The surface in question is a patch where helices, strands and loops of the target meet. The target is a nuclear transport factor 2 family protein from an Actinomycetes bacterium, and the sequence shown may be one domain of it.

Target sequence: MATTEAATAREAITATVQQYIDGASSGDAAKLKDAFHPDAWMFGSVGGQRMDMPITQMIDLVVEQPLGSGGAYEARITSIEQEGDAATVRLEETGAWGSVSFVDFFSLAQIDGSWKIVGKTFVHTGGELPGT

The strands contribute Q49, R50, M51, D52 and M53. Beside them lies a helical face with K33, Q57, D60, L61, V62 and E64, and the loops add Q65, W97, L129, P130, G131 and T132. The patch is mixed in character: M51, L61, V62 and W97 offer greasy surface, while D52, D60 and E64 are acidic.

The binder is a nanobody, a single antibody domain that reaches its target mainly through three loops, CDR1, CDR2 and CDR3. Residues are numbered sequentially along each chain.

Starting binder: QVKLEESGGGLVQAGRSLRLSCAASEHLYRLFKVGWFRQAPGKERESVAVIIWFPGRTSYADSVKGRFTISRDNAKKTLYLQMNSLKPEDTAVYYCAARRTVNAPDASWGQGTQVTVSS

Predicted complex (target, then binder):
């Protein structure tokens, strides 16, 4: 049974992840910068190729090619684990650039009163990259 | 800005193959766009082959389709151009170029490598 403080934290964590979802879908740099800590990094691969970069470079690339550009992008939070000012979130993404699927693992921290994603790891779970 | 250095040019007989390399100062998967351009004497520089890294789309000039292949080795930070079935018309200085983001004011260019194809 979640406490009132835990329920409020889950709402705030969800709102941060929703800023990622909305920003990634539309290529909105401001929303992506709101979701991520500026020193965050992303680690993962797509089609066997590494995508290990500072989040600021990921943001630039997503702005150029938004995940929602195929009109089919959907994302779903499947778990949240939170303890005090630390959290993890599992996110399923489908329909990126029309047909690509990922699972993301976010690490979050509450910093200066707001929840920020400080790390993203991910795996390519389905779909072919566009332009093959 | 990313630093680029081409190598692998030279004199080659028509019908033979040559592979160009471009060493980059940064991992290629962090660059929005990378490619090969060429300039023959007295002609304007033209695009030969380009990769848009995200989502990984390639395009080729019509004159080289089926003969040239662009590729990359992320571990070595190296972009390649495999040039098969070379023709005298392929004689040019070949340049590697990269653009970190679409908002970059200019592309970064290498110094160029000469390819000369003899009959």
């Amino acid at each position: 049974m979640a406490t009132t403080e835990a329920a409020t934290a889950r709402e705030a964590i969800t709102a941060t992840v929703q800023q990622y979802i909305d920003g990634a879908s539309s290529g909105d740099a401001a929303k992506l910068k709101d979701a991520f800590h500026p020193d965050a990094w992303m680690f993962g691969s797509v089609g066997g190729q590494r995508m290990d970069m500072p989040i600021t470079q990921m943001i630039d690339l997503v702005v150029e090619q938004p995940l929602g550009s195929g009109g089919a992008y959907e994302a779903r939070i499947t778990s949240i684990e939170q303890e005090g000012d630390a959290a993890t979130v599992r996110l399923e993404e489908t329909g990126a650039w029309g047909s690509v699927s990922f699972v993301d693992f976010f690490s979050l921290a509450q910093i200066d009163g707001s929840w920020k994603i400080v790390g993203k790891t991910f795996v390519h779970t389905g779909g072919e990259l566009p332009g093959t | 800005q990313v630093k680029l250095e081409e190598s692998g040019g030279g004199l080659v007989q028509a019908g033979r193959s040559l592979r160009l390399s471009c060493a980059a100062s940064e991992h290629l998967y962090r660059l929005f766009k990378v490619g090969w351009f060429r300039q023959a004497p007295g002609k304007e520089r033209e695009s030969v082959a380009v990769i848009i890294w995200f989502p990984g789309r390639t395009s080729y000039a019509d004159s080289v389709k089926g003969r040239f292949t662009i590729s990359r080795d992320n571990a070595k930070k190296t972009l390649y151009l495999q040039m098969n079935s070379l023709k005298p018309e392929d004689t040019a200085v070949y340049y590697c170029a990269a653009r970190r983001t679409v908002n970059a004011p200019d592309a970064s260019w290498g110094q160029g490598t000469q390819v000369t194809v003899s009959s």

In this starting design, CDR1 places Y29 on target R50, M51 and D52, R30 on M53 and Q57, and F32 on L61 and E64. CDR2 sets W53 and F54 against M51, and P55 against P130. CDR3 brings T101 to D60 and V102 to E64. Everything below, structures and outcomes alike, is a model's computed view of the interface and not a laboratory measurement.

## Candidate 1: F54→L/P55→A

Both mutations fall in CDR2. In the starting design, which is the current lead, F54 packs against target M51 and W97, and P55 lies on P130. Leucine and alanine are also apolar, but smaller.

The pair is predicted to be harmful, so the current lead stays as it was. The model does not settle on a placement for either new side chain. Both replacements suit a greasy surface in principle, so the contacts leave the loss unexplained, and the two mutations cannot be told apart.

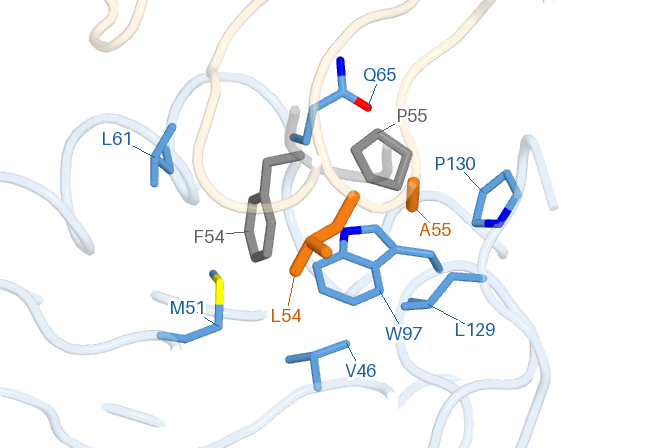
Close-up of F54→L/P55→A, with the old side chains gray, the new ones orange and target residues including M51, W97 and P130 blue. Only one of the repeated predictions is pictured each time, with dashes for its possible hydrogen bonds; only those that persist from model to model count as bonds in the text.

## Candidate 2: V102→K

V102 sits in CDR3 and packs against target E64. Lysine replaces a compact apolar side chain with a long, positively charged one, facing an acidic neighbor.

Predicted affinity decreases, and V102 remains in the current lead. The position of K102 is left uncertain. Opposite charges should attract here, so simple electrostatics does not account for the result.

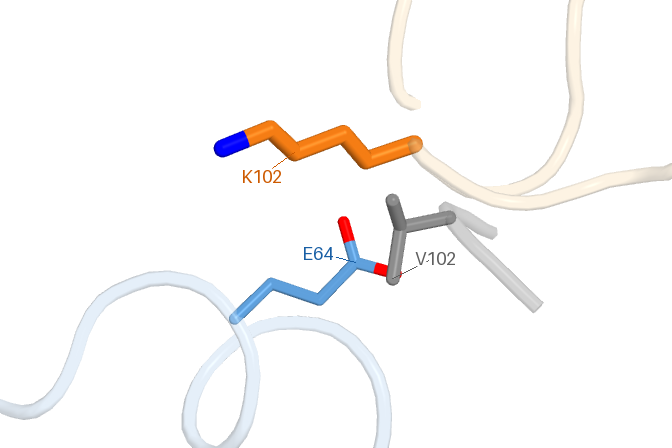
Close-up of V102→K beside target E64.

## Candidate 3: N103→K

N103 is the next residue along CDR3. In the current lead it has no lasting contact with the target, although D60, E64 and K33 are in the neighborhood. The mutation adds length and a positive charge.

The change is predicted to be harmless, with binding about level with the current lead, and it is not carried forward. K103 makes no lasting contact either, which probably explains why so little changes.

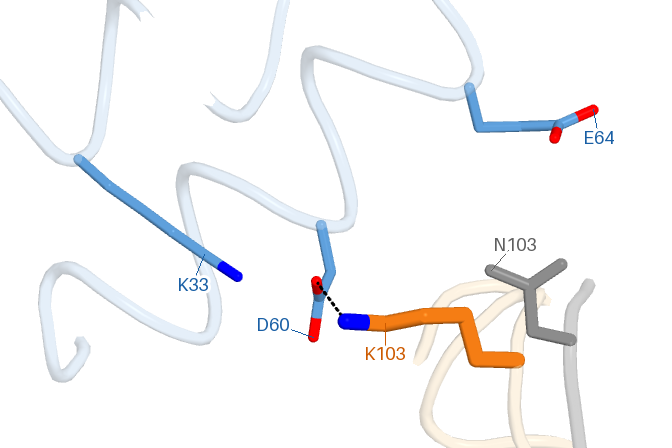
Close-up of N103→K, with target K33, D60 and E64 drawn.

## Candidate 4: F54→G/R100→G

One mutation is in CDR2 and the other in CDR3. F54 packs on target M51 and W97, while R100 only grazes Q57. Glycine removes the side chain at both positions.

The predicted effect is positive, and both mutations are carried forward into a new current lead. G54 now has only slight contact with W97 and L129, and G100 has no lasting contact. Elsewhere, P55 packs on W97 and R99 forms a salt bridge with E64. Removing the bulk of F54 may give P55 room to reach W97, but the pair does not show which glycine matters more.

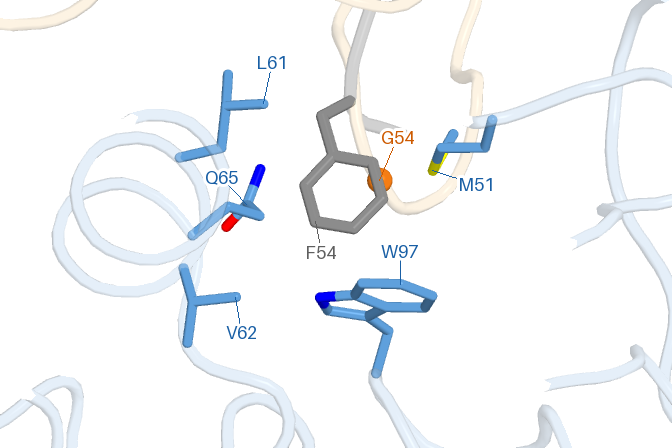
Close-up of F54→G, with target M51, L61, V62, Q65 and W97 drawn.

## Candidate 5: W53→Y/G54→I

These are neighbors in CDR2. In the current lead W53 spreads over target M51, L61, V62, Q65 and W97, whereas G54 makes only light contact with W97 and L129. Tyrosine is a smaller aromatic with a polar hydroxyl, and isoleucine puts apolar bulk back at 54.

Binding is predicted to diminish greatly, and neither mutation is kept. The model offers no dependable position for Y53 or I54. Tyrosine may cover less of this mostly apolar pocket than tryptophan does, though I54 could equally be at fault.

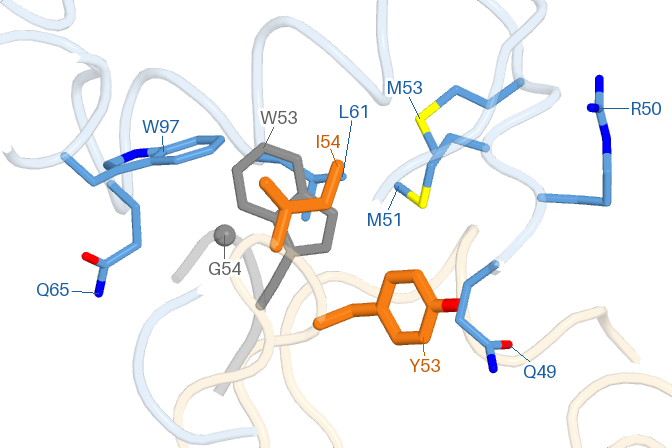
Close-up of W53→Y/G54→I, with target residues including M51, L61, Q65 and W97 drawn.

## Candidate 6: V102→K/N103→K

The two CDR3 lysines now appear together, in a lead that carries G54 and G100. Here V102 makes a hydrogen bond to target E64 through its backbone, and N103 both hydrogen-bonds to D60 and packs on it.

This double mutation is predicted to boost binding, and both lysines join the current lead. K102 keeps the backbone hydrogen bond and also packs on E64. K103 forms a salt bridge with D60, despite lying close to the like-charged K33. Positive side chains beside two acids are a plausible reason for the gain. Since the lead has changed since each lysine was tried alone, it remains open whether they need each other or the new background.

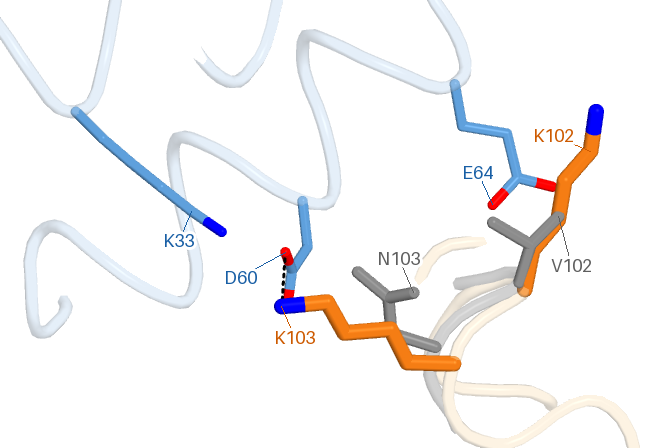
Close-up of V102→K/N103→K, with target K33, D60 and E64 drawn.

## Candidate 7: Y29→D/G54→K

Y29, in CDR1, packs across target R50, M51 and D52. G54, in CDR2, lightly touches Q65 and W97. The mutations introduce a short acid at 29 and a long base at 54.

The predicted effect is strongly negative, and the current lead is unchanged. Neither new residue is placed with confidence. Aspartate is too small to replace the broad packing of tyrosine, which may contribute, but the share due to K54 is unknown.

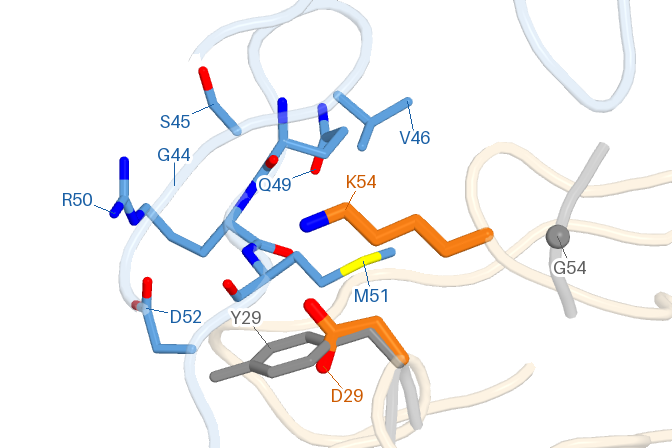
Close-up of Y29→D/G54→K laid onto the earlier design's pose, with target residues including R50, M51 and D52 drawn.

## Candidate 8: R30→W/F32→Y

Both positions are in CDR1. The R30 side chain hydrogen-bonds to the backbone of target D52 and packs on M53, while F32 packs on L61 and E64. Tryptophan trades charge for aromatic bulk, and tyrosine adds a hydroxyl to the ring at 32.

Predicted affinity decreases sharply, so R30 and F32 stay. No trustworthy arrangement emerges for W30 or Y32. The extra bulk at 30 may fit poorly, or the added polarity at 32 may be unwelcome beside L61; the pair does not say which.

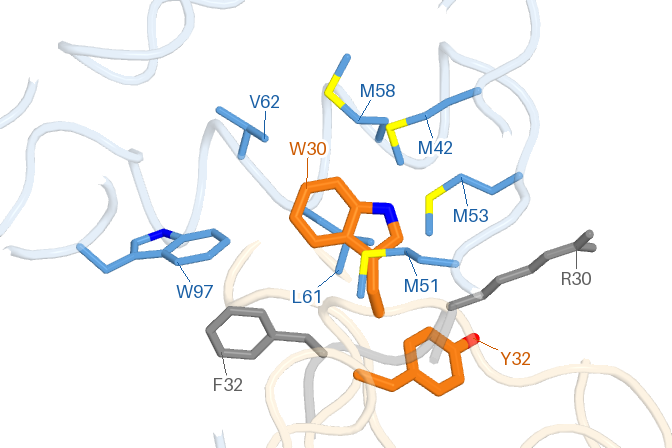
Close-up of R30→W/F32→Y laid onto the earlier design's pose, with target residues including M51, M53 and L61 drawn.

## Candidate 9: G54→L

This mutation tests position 54 by itself. G54 in CDR2 has only faint contact with target Q65 and W97, and leucine gives it an apolar side chain.

The change is predicted to be harmful, and glycine is retained. L54 does find partners, packing on W97 and P130, but P55 shifts too, losing Q65 and gaining L129. The added bulk may disturb how its neighbor sits, so more contact at 54 does not mean better predicted binding.

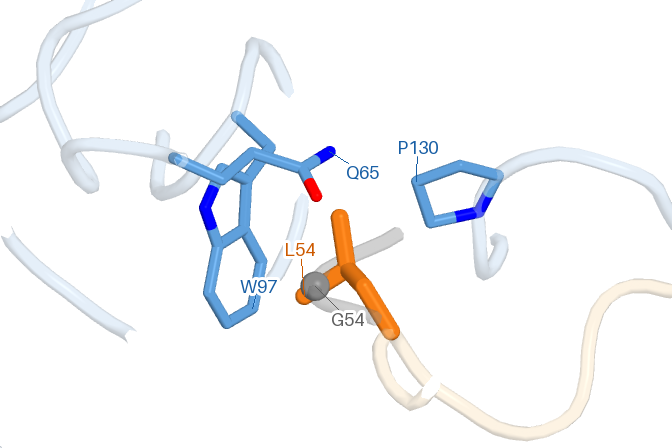
Close-up of G54→L, with target Q65, W97 and P130 drawn.

## Candidate 10: Y29→V/W53→E

Here two aromatic residues are replaced at once. Y29 in CDR1 packs on target R50, M51 and D52, and W53 in CDR2 covers M51, L61, V62, Q65 and W97. Valine is small and apolar; glutamate is negatively charged.

Binding is predicted to fall by a large margin, and both aromatics remain. V29 and E53 lack a clear place in the model. A charged side chain is a poor match for the greasy surface under W53, though the loss of Y29 may matter as well.

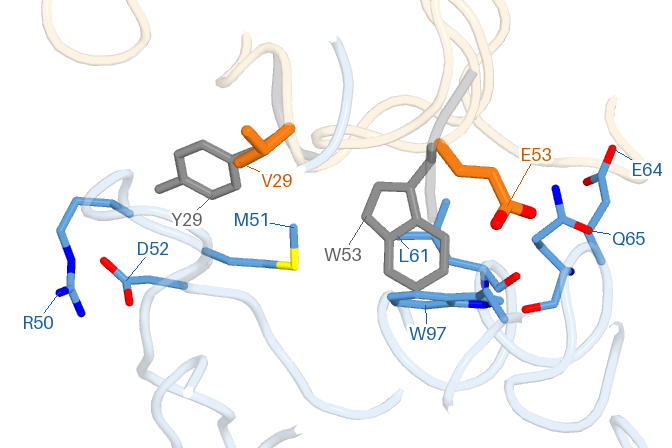
Close-up of Y29→V/W53→E laid onto the earlier design's pose, with target residues including R50, M51, L61 and W97 drawn.

## Candidate 11: R30→E

R30 in CDR1 uses its side chain to hydrogen-bond to the backbone of target D52, and it packs on M53. Glutamate reverses the charge.

The mutation is predicted to be very harmful, and the current lead keeps R30. The model cannot fix E30 in any one position. As this is a single change, the loss belongs to position 30, and repulsion between the new negative charge and nearby D52 is a likely cause.

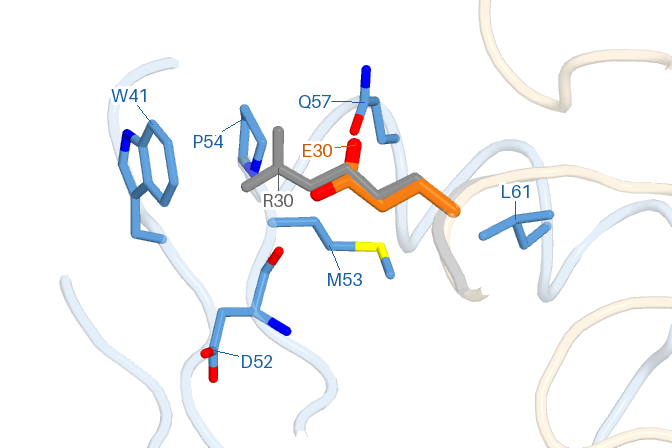
Close-up of R30→E laid onto the earlier design's pose, with target residues including D52, M53 and Q57 drawn.

## Candidate 12: Y29→K

Y29 is now changed alone. Its ring packs on target R50, M51 and D52 from CDR1, and lysine substitutes a flexible, positively charged chain.

Predicted affinity drops steeply, and Y29 stays in the current lead. K29 has no well-defined contacts. Losing the aromatic surface is the simplest explanation, and here no second mutation shares the blame.

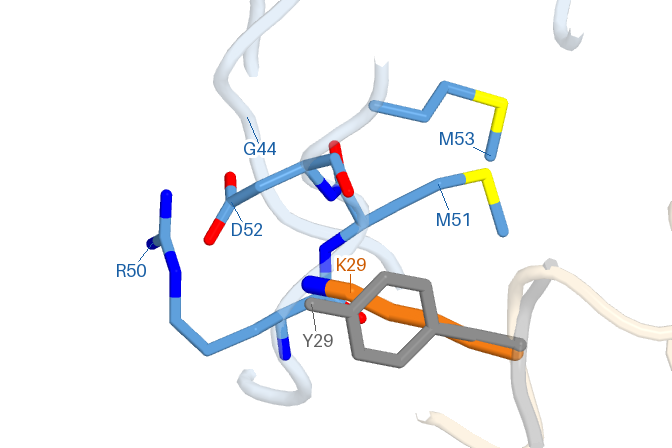
Close-up of Y29→K laid onto the earlier design's pose, with target residues including R50, M51 and D52 drawn.

## Candidate 13: Y29→F/K102→F

Phenylalanine keeps the ring at 29, in CDR1, but drops the hydroxyl. Y29 packs on target R50, M51 and D52. In CDR3, K102 packs on E64 and holds it with a backbone hydrogen bond; the mutation there replaces a charged chain with an apolar ring.

The pair is predicted to diminish binding severely, and the current lead stands. Neither phenylalanine is modelled in a reliable position. Losing the positive charge beside E64 may be part of the cause, but the cost of the missing hydroxyl at 29 cannot be separated from it.

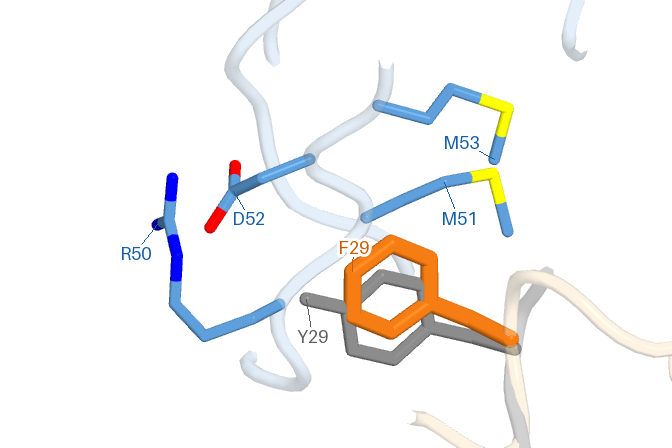
Close-up of Y29→F laid onto the earlier design's pose, with target R50, M51, D52 and M53 drawn.

## Candidate 14: F32→L/I52→S

F32 in CDR1 packs on target L61 and E64. I52, at the start of CDR2, just reaches Q65. Leucine stays apolar but loses the ring, while serine is smaller and polar.

The predicted effect is heavily negative, and neither mutation is adopted. L32 and S52 are both left without a firm position. Leucine may cover L61 less fully than phenylalanine does, yet I52 could also matter through the shape of the loop, and this pair cannot decide between them.

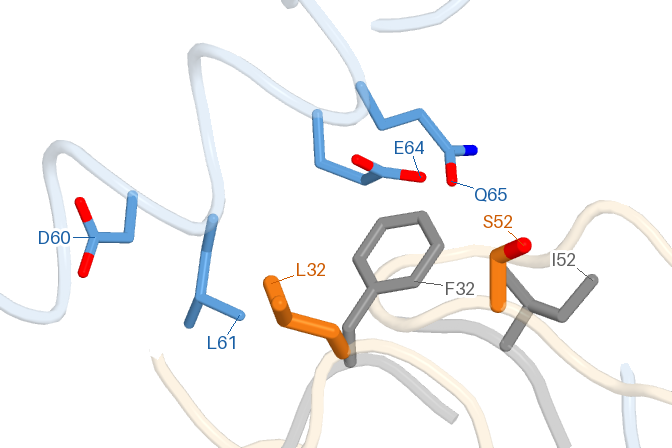
Close-up of F32→L/I52→S, with target D60, L61, E64 and Q65 drawn.

## Candidate 15: T58→H/T101→R

T58 in CDR2 makes slight contact with target G131. T101 in CDR3 packs on D60 and L61. Both mutations install larger, more polar side chains.

Binding is predicted to weaken, and both threonines remain. H58 gains a side-chain hydrogen bond to the backbone of G131 and packs on it. R101 still packs on D60 but no longer on L61, and K103 loses its salt bridge with D60. The new arginine may compete with K103 for the same acid, which would outweigh the gain at 58.

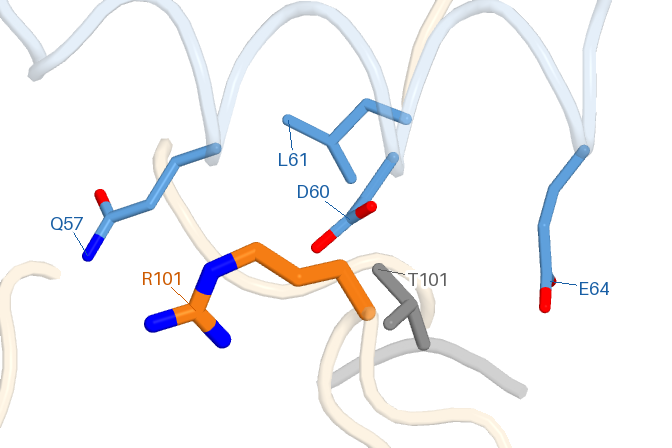
Close-up of T101→R, with target Q57, D60, L61 and E64 drawn.

## Candidate 16: R30→M/R99→K

R30 in CDR1 hydrogen-bonds to the backbone of target D52 and packs on M53. R99 in CDR3 forms a salt bridge with E64. Methionine removes the charge at 30, and lysine preserves it at 99 on a different side chain.

The double mutation is predicted to be harmful, so both arginines stay. M30 still packs on M53 and gains a hydrogen bond to Q57 through its backbone, but K99 has no lasting contact. The lost salt bridge with E64 is the likelier cause, although the two changes were not tested apart.

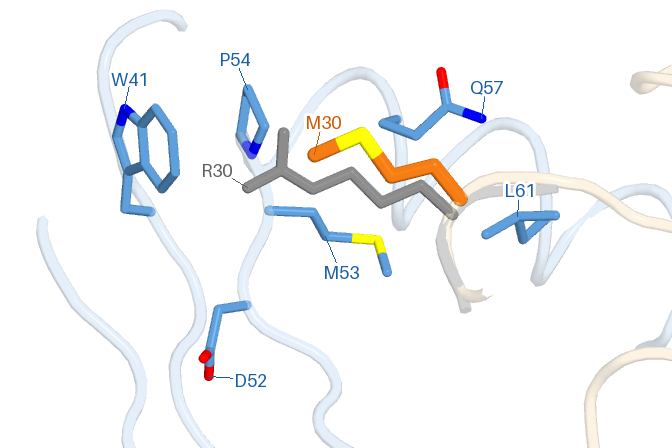
Close-up of R30→M, with target residues including D52, M53 and Q57 drawn.

## Candidate 17: Y29→N/F32→K

Both CDR1 aromatics change together. Y29 packs on target R50, M51 and D52, and F32 on L61 and E64. Asparagine is small and polar; lysine is long and charged.

Predicted affinity collapses relative to the current lead, which keeps both rings. N29 and K32 have no settled contacts. Replacing two aromatic surfaces with polar groups is a reasonable explanation for the pair, without dividing the loss between them.

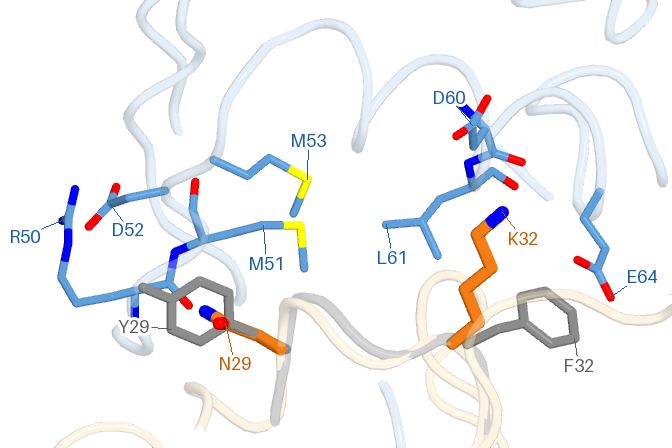
Close-up of Y29→N/F32→K laid onto the earlier design's pose, with target residues including R50, M51, D52, L61 and E64 drawn.

## Candidate 18: R30→N

Position 30 in CDR1 changes alone once more. R30 hydrogen-bonds to the backbone of target D52 and packs on M53. Asparagine is shorter and uncharged.

The mutation is predicted to be helpful, and N30 enters the lead. The contacts to D52 and M53 give way to a backbone hydrogen bond from N30 to Q57. In the framework, R72 and N74 each gain a backbone hydrogen bond to Q49, and N74 also packs on it. A small, neutral side chain may let this edge of the binder settle closer to the target.

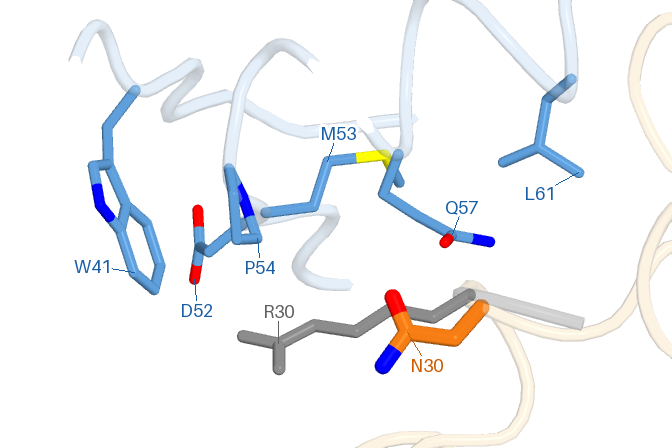
Close-up of R30→N, with target residues including D52, M53 and Q57 drawn.

## The final design

The last lead is also the best overall. It differs from the starting binder by R30→N, F54→G, R100→G, V102→K and N103→K, and its predicted binding is far better than the start's. The model is only moderately confident in this interface, and whether the protein binds at all is unknown.

Final binder: QVKLEESGGGLVQAGRSLRLSCAASEHLYNLFKVGWFRQAPGKERESVAVIIWGPGRTSYADSVKGRFTISRDNAKKTLYLQMNSLKPEDTAVYYCAARGTKKAPDASWGQGTQVTVSS

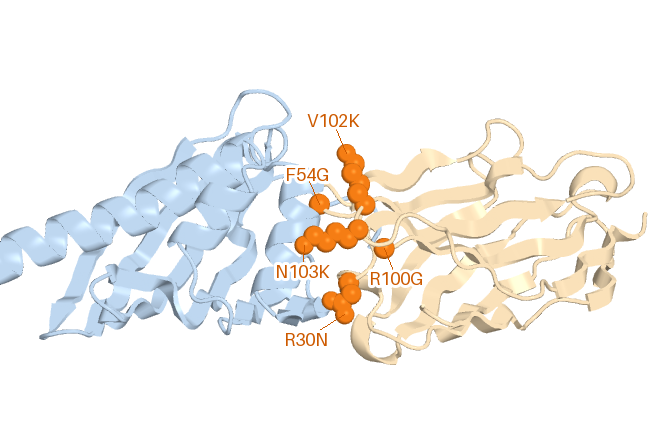
The whole final complex, with the target pale blue, the binder pale orange and the side chains that differ from the start shown as orange spheres.

## What this target wants from a binder

The predictions favor aromatic side chains over the greasy part of the patch. Y29 lies on target R50, M51 and D52, and its exchange for lysine alone is enough for a large predicted loss. W53, over M51, L61, V62, Q65 and W97, and F32, over L61, E64 and Q65, also look important, but they were only ever changed alongside another residue, so their individual weight is less certain.

Next to W53, position 54 favors glycine. Leucine there makes more contacts and is still predicted to bind less well. P55, which packs on Q65 and W97 in the final design, is best left alone, though its only test was in a pair.

Toward the acids D60 and E64, the predictions favor positive charge from CDR3: K102 and K103 together, with R99 in a salt bridge to E64. The lysines deserve caution, since K102 alone was predicted to be harmful and K103 alone neutral in an earlier lead. More positive charge is not automatically better either, as the pair containing R101 cost K103 its salt bridge. T101 is the safer choice there.

At position 30, near D52, a small neutral asparagine is favored over arginine, and a negative charge is the clearest thing to avoid. The broader lesson is to keep the aromatic core, match charge to the acidic edge, and not judge a mutation by how many contacts it adds.